Engineer: The target is a Rieske domain-containing protein from Bacteroidota: MKYFTATFFAVLITFSSCKKDENRIPYVPIDIYVDINNANYNDLNAVGGYVYLTGGYKGLIIYRSSFDSFVAIERACPYHPTGDCERLVVDTSGLTVSDPHCGSRFLILDGSIVNGPSTKPAATYHTIFDGVYVHVYN

The starting nanobody is: QVQLQESGGGLVQPGGSLRLSCAASGTISSLDMAGWYRQAPGKERELVASIFSGGLTEYAESVEGRFTISRDNVKNTLYLQMNSLKPEDTAMYYCRDYYSDSWGQGTQVTVSS

This is the structural model for those sequences.
């Protein structure tokens, strides 16, 4: 009679509970100003233009969505943001962002899901545009 | 200021078709960048389809091949042609103008036998 096997099942169950933290993007304070007159950010002077920045958990995509407005996308993929997923990249069309590892795609305009496996939208940060600076914050 | 009015929702059997319309009024442009979103009870609002300047489109995977977004620049009207409807398509459907970030009040689509 082999009564040692039941003990090892209990240990395996405890390892399963750690995976919930892999599905959440860690909070990172963000409070930056992006000067669209800076030569490094010249692509933000056209609607549909974007830049990659450091900031947030795994980086930012700043996208000019209209004459008056911008979107700031967190580059951590919401599917497995602390796990196997890479960072969101802007696709060739300029209209979506995708994770090269899992293949999830999101509309760059608002982070809406185009296709999974993610069931959560891409995370975004608040933006305010004053005509010169994009203030990005959470 | 932009006002959006959706219409064309209703009750339809599985496999049926509906055509949604979204008429824009006020000081707005031609709905050059616009989309359809939907929200089922107890669920988050989700993208259905988008149309952009130059006529480029994006579709949510769940509707691709069955739904077609289009617009009429003369009438300032956005359309969603919905074919091969499934019970999973049951939701309130909203029109959005991306330029002004305006939303309509929604039109109900119900797919049931």
């Amino acid at each position: 009679m082999k009564y040692f096997t039941a003990t090892f099942f209990a240990v395996l169950i405890t390892f399963s509970s750690c995976k919930k933290d892999e599905n959440r993007i860690p909070y990172v304070p963000i409070d930056i100003y992006v000067d669209i007159n800076n030569a490094n950010y010249n692509d933000l002077n056209a609607v549909g233009g974007y830049v990659y920045l450091t900031g947030g958990y795994k980086g930012l995509i700043i996208y000019r969505s209209s004459f008056d407005s911008f979107v700031a996308i967190e580059r951590a993929c919401p599917y497995h943001p602390t796990g196997d997923c890479e960072r969101l990249v802007v696709d060739t069309s300029g209209l979506t962002v995708s994770d090269p590892h899992c293949g999830s795609r999101f509309l760059i305009l608002d982070g809406s899901i185009v296709n999974g496996p993610s069931t959560k939208p891409a995370a975004t940060y608040h933006t305010i545009f004053d005509g010169v600076y994009v203030h990005v914050y959470n | 200021q932009v006002q959006l009015q959706e219409s064309g929702g209703g009750l339809v059997q599985p496999g049926g078709s509906l055509r949604l319309s979204c008429a824009a009024s006020g000081t707005i442009s031609s709905l050059d960048m616009a989309g359809w979103y939907r929200q089922a009870p107890g669920k988050e609002r989700e993208l259905v389809a988008s149309i952009f300047s130059g006529g480029l489109t994006e579709y949510a995977e769940s509707v691709e091949g069955r739904f077609t977004i289009s617009r009429d620049n003369v009438k300032n009207t956005l359309y969603l042609q919905m074919n091969s409807l499934k019970p999973e398509d049951t939701a309130m459907y909203y029109c959005r103008d991306y330029y002004s970030d305006s939303w309509g009040q929604g039109t109900q689509v119900t797919v049931s036998s």

How does it sit?

Analyst: The structures, and whether each mutation helps, hurts or preserves binding, are computed rather than measured. Numbering is sequential, not an antibody scheme.

Binder F52, L56, L47 and Y98 cover a hydrophobic patch formed by target L95, L107 and L109. Binder E58 and R96 form salt bridges with target R105 and D110, respectively. In the framework, Y37 hydrogen-bonds to target D110, and E61 pairs backbones with target V114.

Engineer: What does F52->P/R96->L/Y98->F do?

Analyst: Binder F52 rests on target L95 and L107, R96 pairs with target D110, and Y98 meets target L109. The trial is predicted to weaken binding greatly, leaving no reliable pose. Losing both an aromatic ring and a charge pair is a plausible cause.

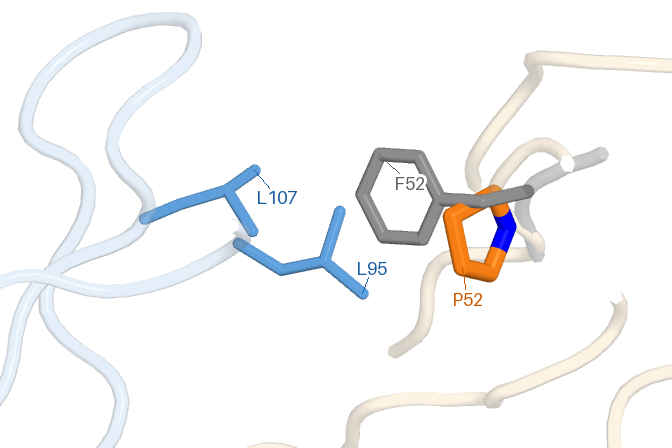
F52->P overlaid on the earlier pose near target L95 and L107, with the old side chain gray, the new orange and target residues blue. Each close-up shows one of several predicted models, with close polar atoms joined by dashes; the discussion ignores those that don't recur across predictions.

Engineer: And F52->M/Y99->F?

Analyst: Binder F52 covers those two leucines, and Y99 in CDR3 lies against target S66. This pair is predicted to weaken binding. Methionine trades target L107 for L109, and F99 only grazes target S66; either change could be responsible.

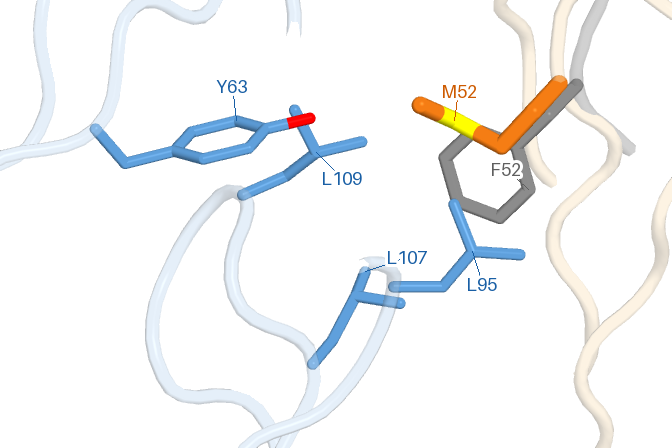
F52->M beside target Y63, L95, L107 and L109.

Engineer: What about F52->N/Y99->N?

Analyst: These replace the same rings, at the leucines and target S66. They are predicted to strengthen binding, giving the best design so far. Both asparagines make little contact, but binder M33 gains target S65, while binder S50 and E58 gain target L107. Smaller side chains may let their neighbors settle closer.

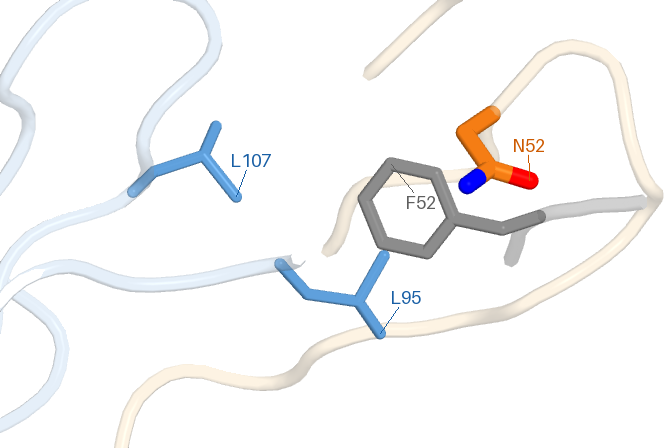
F52->N near target L95 and L107.

Engineer: Carrying those forward, how does M33->H/S53->V fare?

Analyst: Binder M33 in CDR1 lies on target S65 and S66; S53 in CDR2 brushes target V47 and S65. Binding is predicted to weaken sharply. H33 hydrogen-bonds to the backbone of target S65, and V53 has no stable contact. That hardly explains so large a drop.

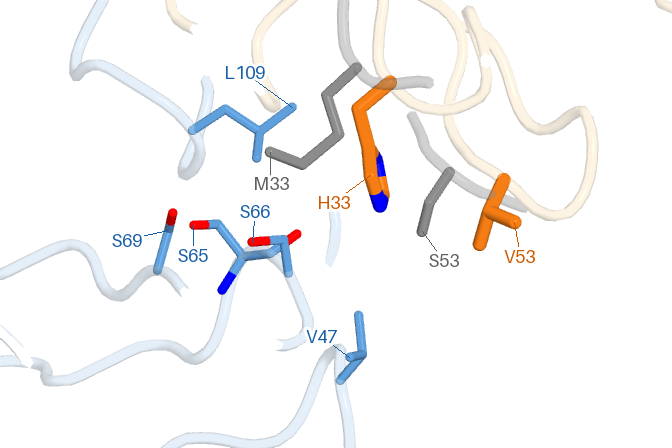
M33->H/S53->V with target V47, S65 and S66.

Engineer: And M33->H/L56->Y/E58->I?

Analyst: Besides M33 at the target serines, this changes L56, on target L95, and E58, which touches target T96, L107 and V114 and pairs with R105. Predicted binding is about unchanged, so the mutations are not kept. H33 skims target S65, Y56 retains target L95, and I58 contacts target L95, T96, L107 and V114. Hydrophobic packing may offset the lost salt bridge.

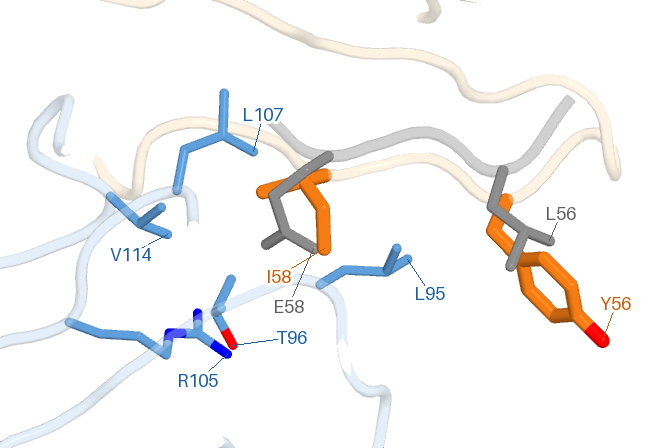
L56->Y/E58->I against target L95, T96, R105, L107 and V114.

Engineer: What happens with S50->G/E58->L/N99->S?

Analyst: Binder S50 and E58 share target L107, E58 holds its salt bridge, and N99 lightly touches target S66 and S69. The combination is predicted to weaken binding severely, with no dependable pose. Since isoleucine is tolerated at 58, charge loss alone seems insufficient; glycine may loosen CDR2.

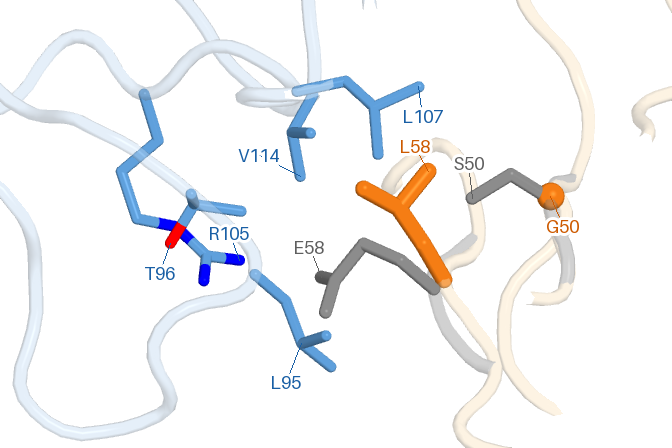
S50->G/E58->L overlaid on the earlier pose near target T96, R105 and L107.

Engineer: And M33->I/S53->N/E58->Q?

Analyst: Binder M33 and S53 border target S65, while E58 pairs with target R105. A large weakening is predicted. No trustworthy pose emerges, so the cause stays unresolved.

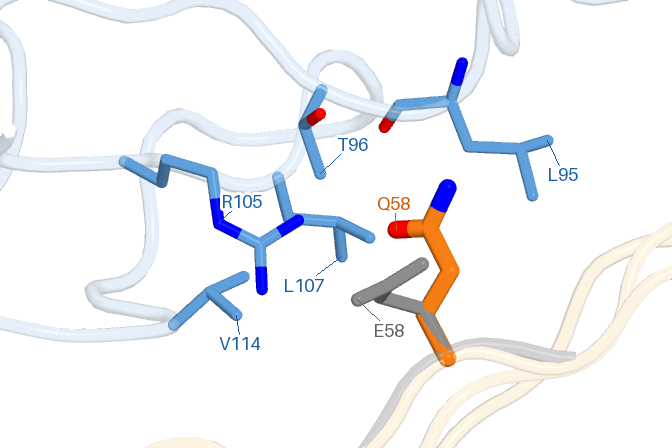
E58->Q overlaid on the earlier pose near target R105, L107 and V114.

Engineer: How about M33->D/N52->F?

Analyst: Binder M33 contacts target S65 and S66, and N52 just reaches target L95. These mutations are predicted to weaken binding greatly, and the placement becomes uncertain. The starting design accommodates F52, so suspicion falls on aspartate, whose charge is costly to bury.

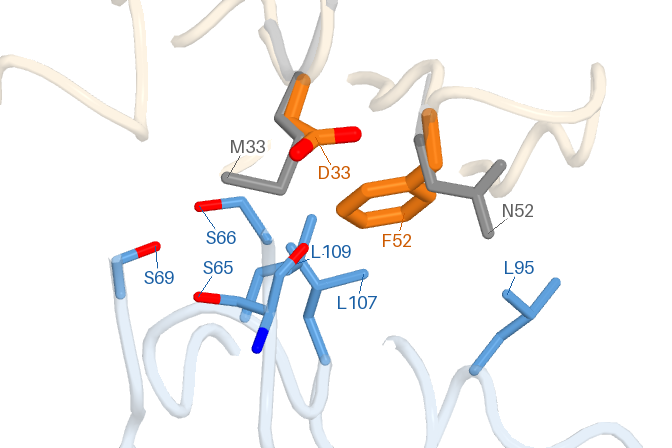
M33->D/N52->F overlaid on the earlier pose near target S65, S66, L95 and L109.

Engineer: What of S53->A/R96->G/N99->E?

Analyst: Binder S53 and N99 make glancing contacts with target serines, whereas R96 pairs with target D110. Predicted binding weakens drastically, without a credible pose. Removing arginine and adding glutamate probably makes CDR3 a poorer partner for that aspartate.

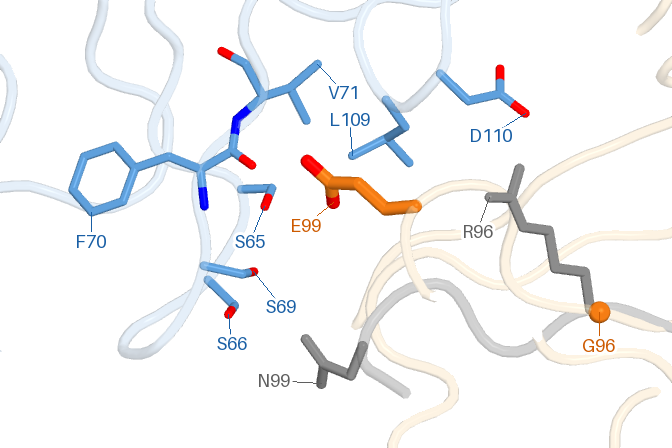
R96->G/N99->E overlaid on the earlier pose near target S66, S69 and D110.

Engineer: And S50->V/S53->E/E58->Y?

Analyst: Binder S50 touches target L107, S53 brushes target V47 and S65, and E58 bridges to target R105. This is predicted to weaken binding substantially. V50 retains target L107, E53 hydrogen-bonds to the backbone of target F67, and Y58 reaches target S93 and L95. However, the R105 bridge disappears, along with the hold of framework Y37 on target D110 and of L47 on target L107 and S112. Those losses likely outweigh the gains.

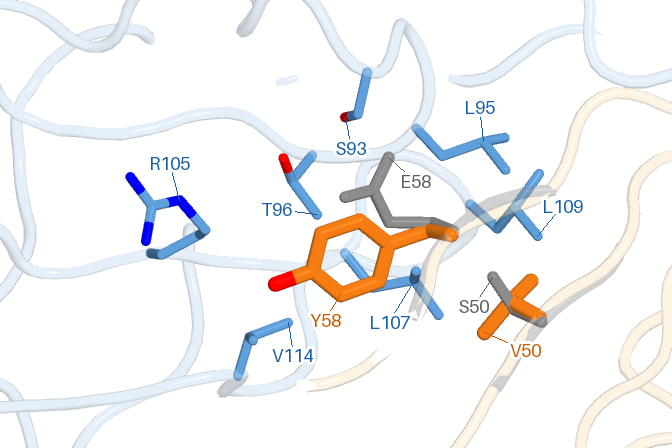
S50->V/E58->Y near target S93, L95, R105 and L107, with the old binder overlaid on the new pose.

Engineer: What does S53->N/Y98->F do?

Analyst: Binder S53 skims target V47 and S65; Y98 lies against target L109 and D110. The pair is predicted to weaken binding. N53 grazes only target V47, F98 adds target L107, and binder M33 gains target L109. These contacts do not explain the decline.

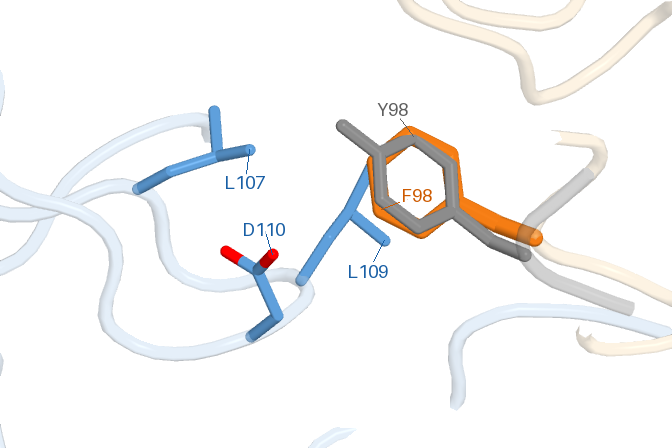
Y98->F beside target L107, L109 and D110.

Engineer: And M33->L/N52->F/S100->T?

Analyst: Binder M33 sits on target S65 and S66, N52 hardly meets target L95, and S100 has no lasting contact. The trial is predicted to strengthen binding and becomes the best design so far. L33 touches target S65 and L109, F52 spans target L95, L107, I108 and L109, and T100 still lacks steady contact. Fuller hydrophobic coverage is the likely reason, though no mutation is isolated.

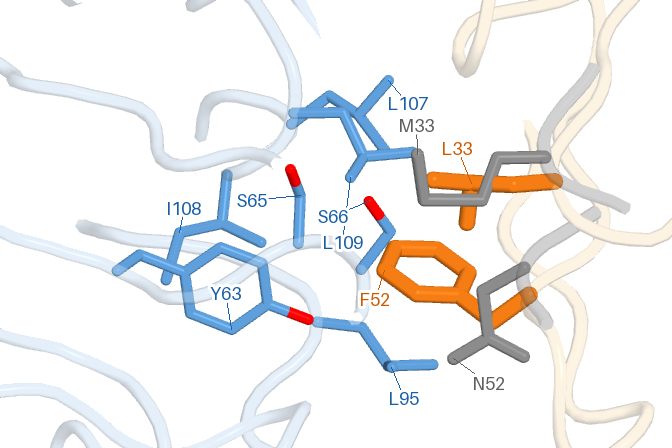
M33->L/N52->F with target S65, L95, L107, I108 and L109.

Engineer: From that design, what about F52->R/L56->H/E58->D?

Analyst: Binder F52 covers the hydrophobic patch, L56 meets target L95, and E58 pairs with target R105. Binding is predicted to weaken steeply, with no reliable placement. Polar replacements probably suit the leucines poorly, and the shorter aspartate may miss its partner.

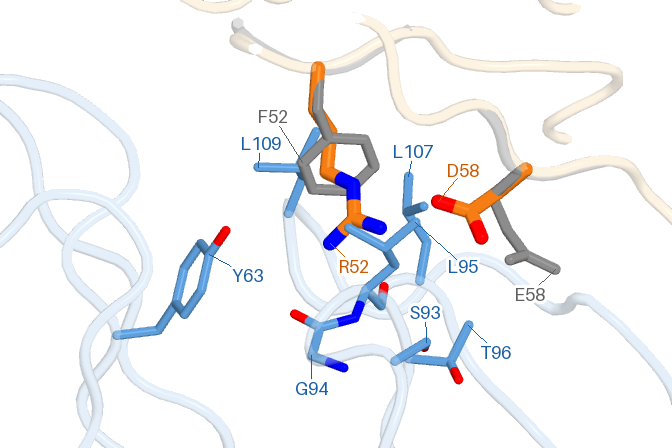
F52->R/E58->D overlaid on the earlier pose near target L95, T96, L107 and L109.

Engineer: And L33->G/F52->L?

Analyst: Binder L33 touches target S65 and shares target L109 with F52. Shrinking both is predicted to weaken binding greatly. The pose is uncertain, but too little side chain may remain to cover the patch.

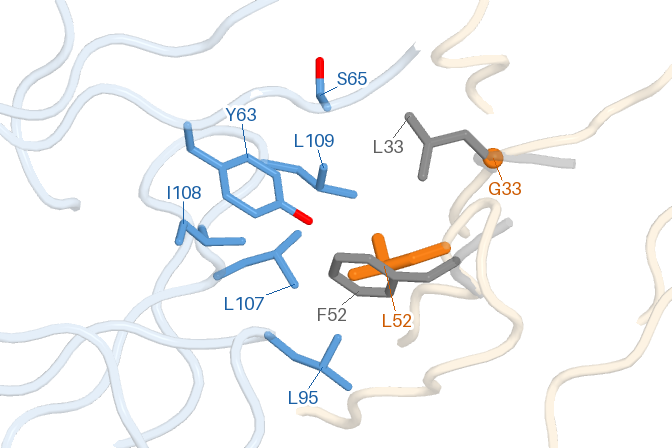
L33->G/F52->L overlaid on the earlier pose near target S65, L95, L107 and L109.

Engineer: How does F52->W/N99->S fare?

Analyst: Binder F52 spans the leucines and target I108; N99 brushes target S66 and S69. The change is predicted to weaken binding. W52 hydrogen-bonds to target Y63 but loses I108, and S99 makes no steady contact. The larger ring may fit less well, though serine could contribute.

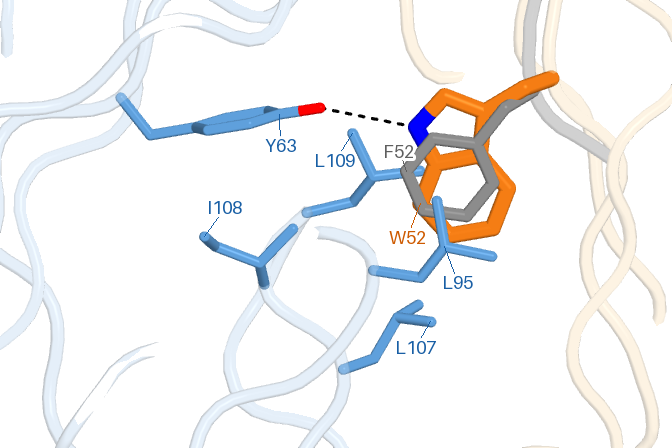
F52->W among target Y63, L95, L107, I108 and L109.

Engineer: Which design comes out best overall?

Analyst: The one differing from the start by M33->L/Y99->N/S100->T, with F52 restored. Together these mutations are predicted to strengthen binding greatly. Its sequence is: QVQLQESGGGLVQPGGSLRLSCAASGTISSLDLAGWYRQAPGKERELVASIFSGGLTEYAESVEGRFTISRDNVKNTLYLQMNSLKPEDTAMYYCRDYNTDSWGQGTQVTVSS

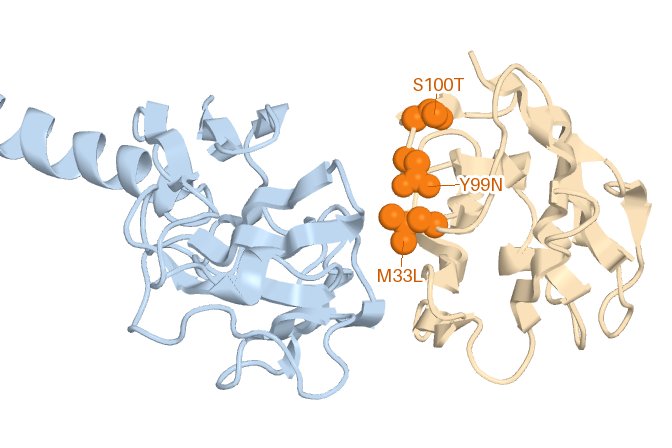
The final complex, with the target pale blue, the binder pale orange and the side chains changed by M33->L/Y99->N/S100->T as orange spheres.

Engineer: What does this target want from a binder?

Analyst: The predictions favor hydrophobic coverage of target L95, L107, I108 and L109, with phenylalanine at binder position 52 supported by L33, L47, L56 and Y98. Around it, they favor binder R96 and Y37 engaging target D110, and E61 pairing backbones with target V114. Glutamate at 58 suits target R105, although isoleucine is tolerated in one combination. Small polar residues remain at binder positions 50, 53 and 99.

They disfavor aspartate or glycine at 33, proline or arginine at 52, replacing S53 or R96, and gaining loop contacts at the framework's expense. Every trial combines mutations, so these preferences for individual positions are inferences.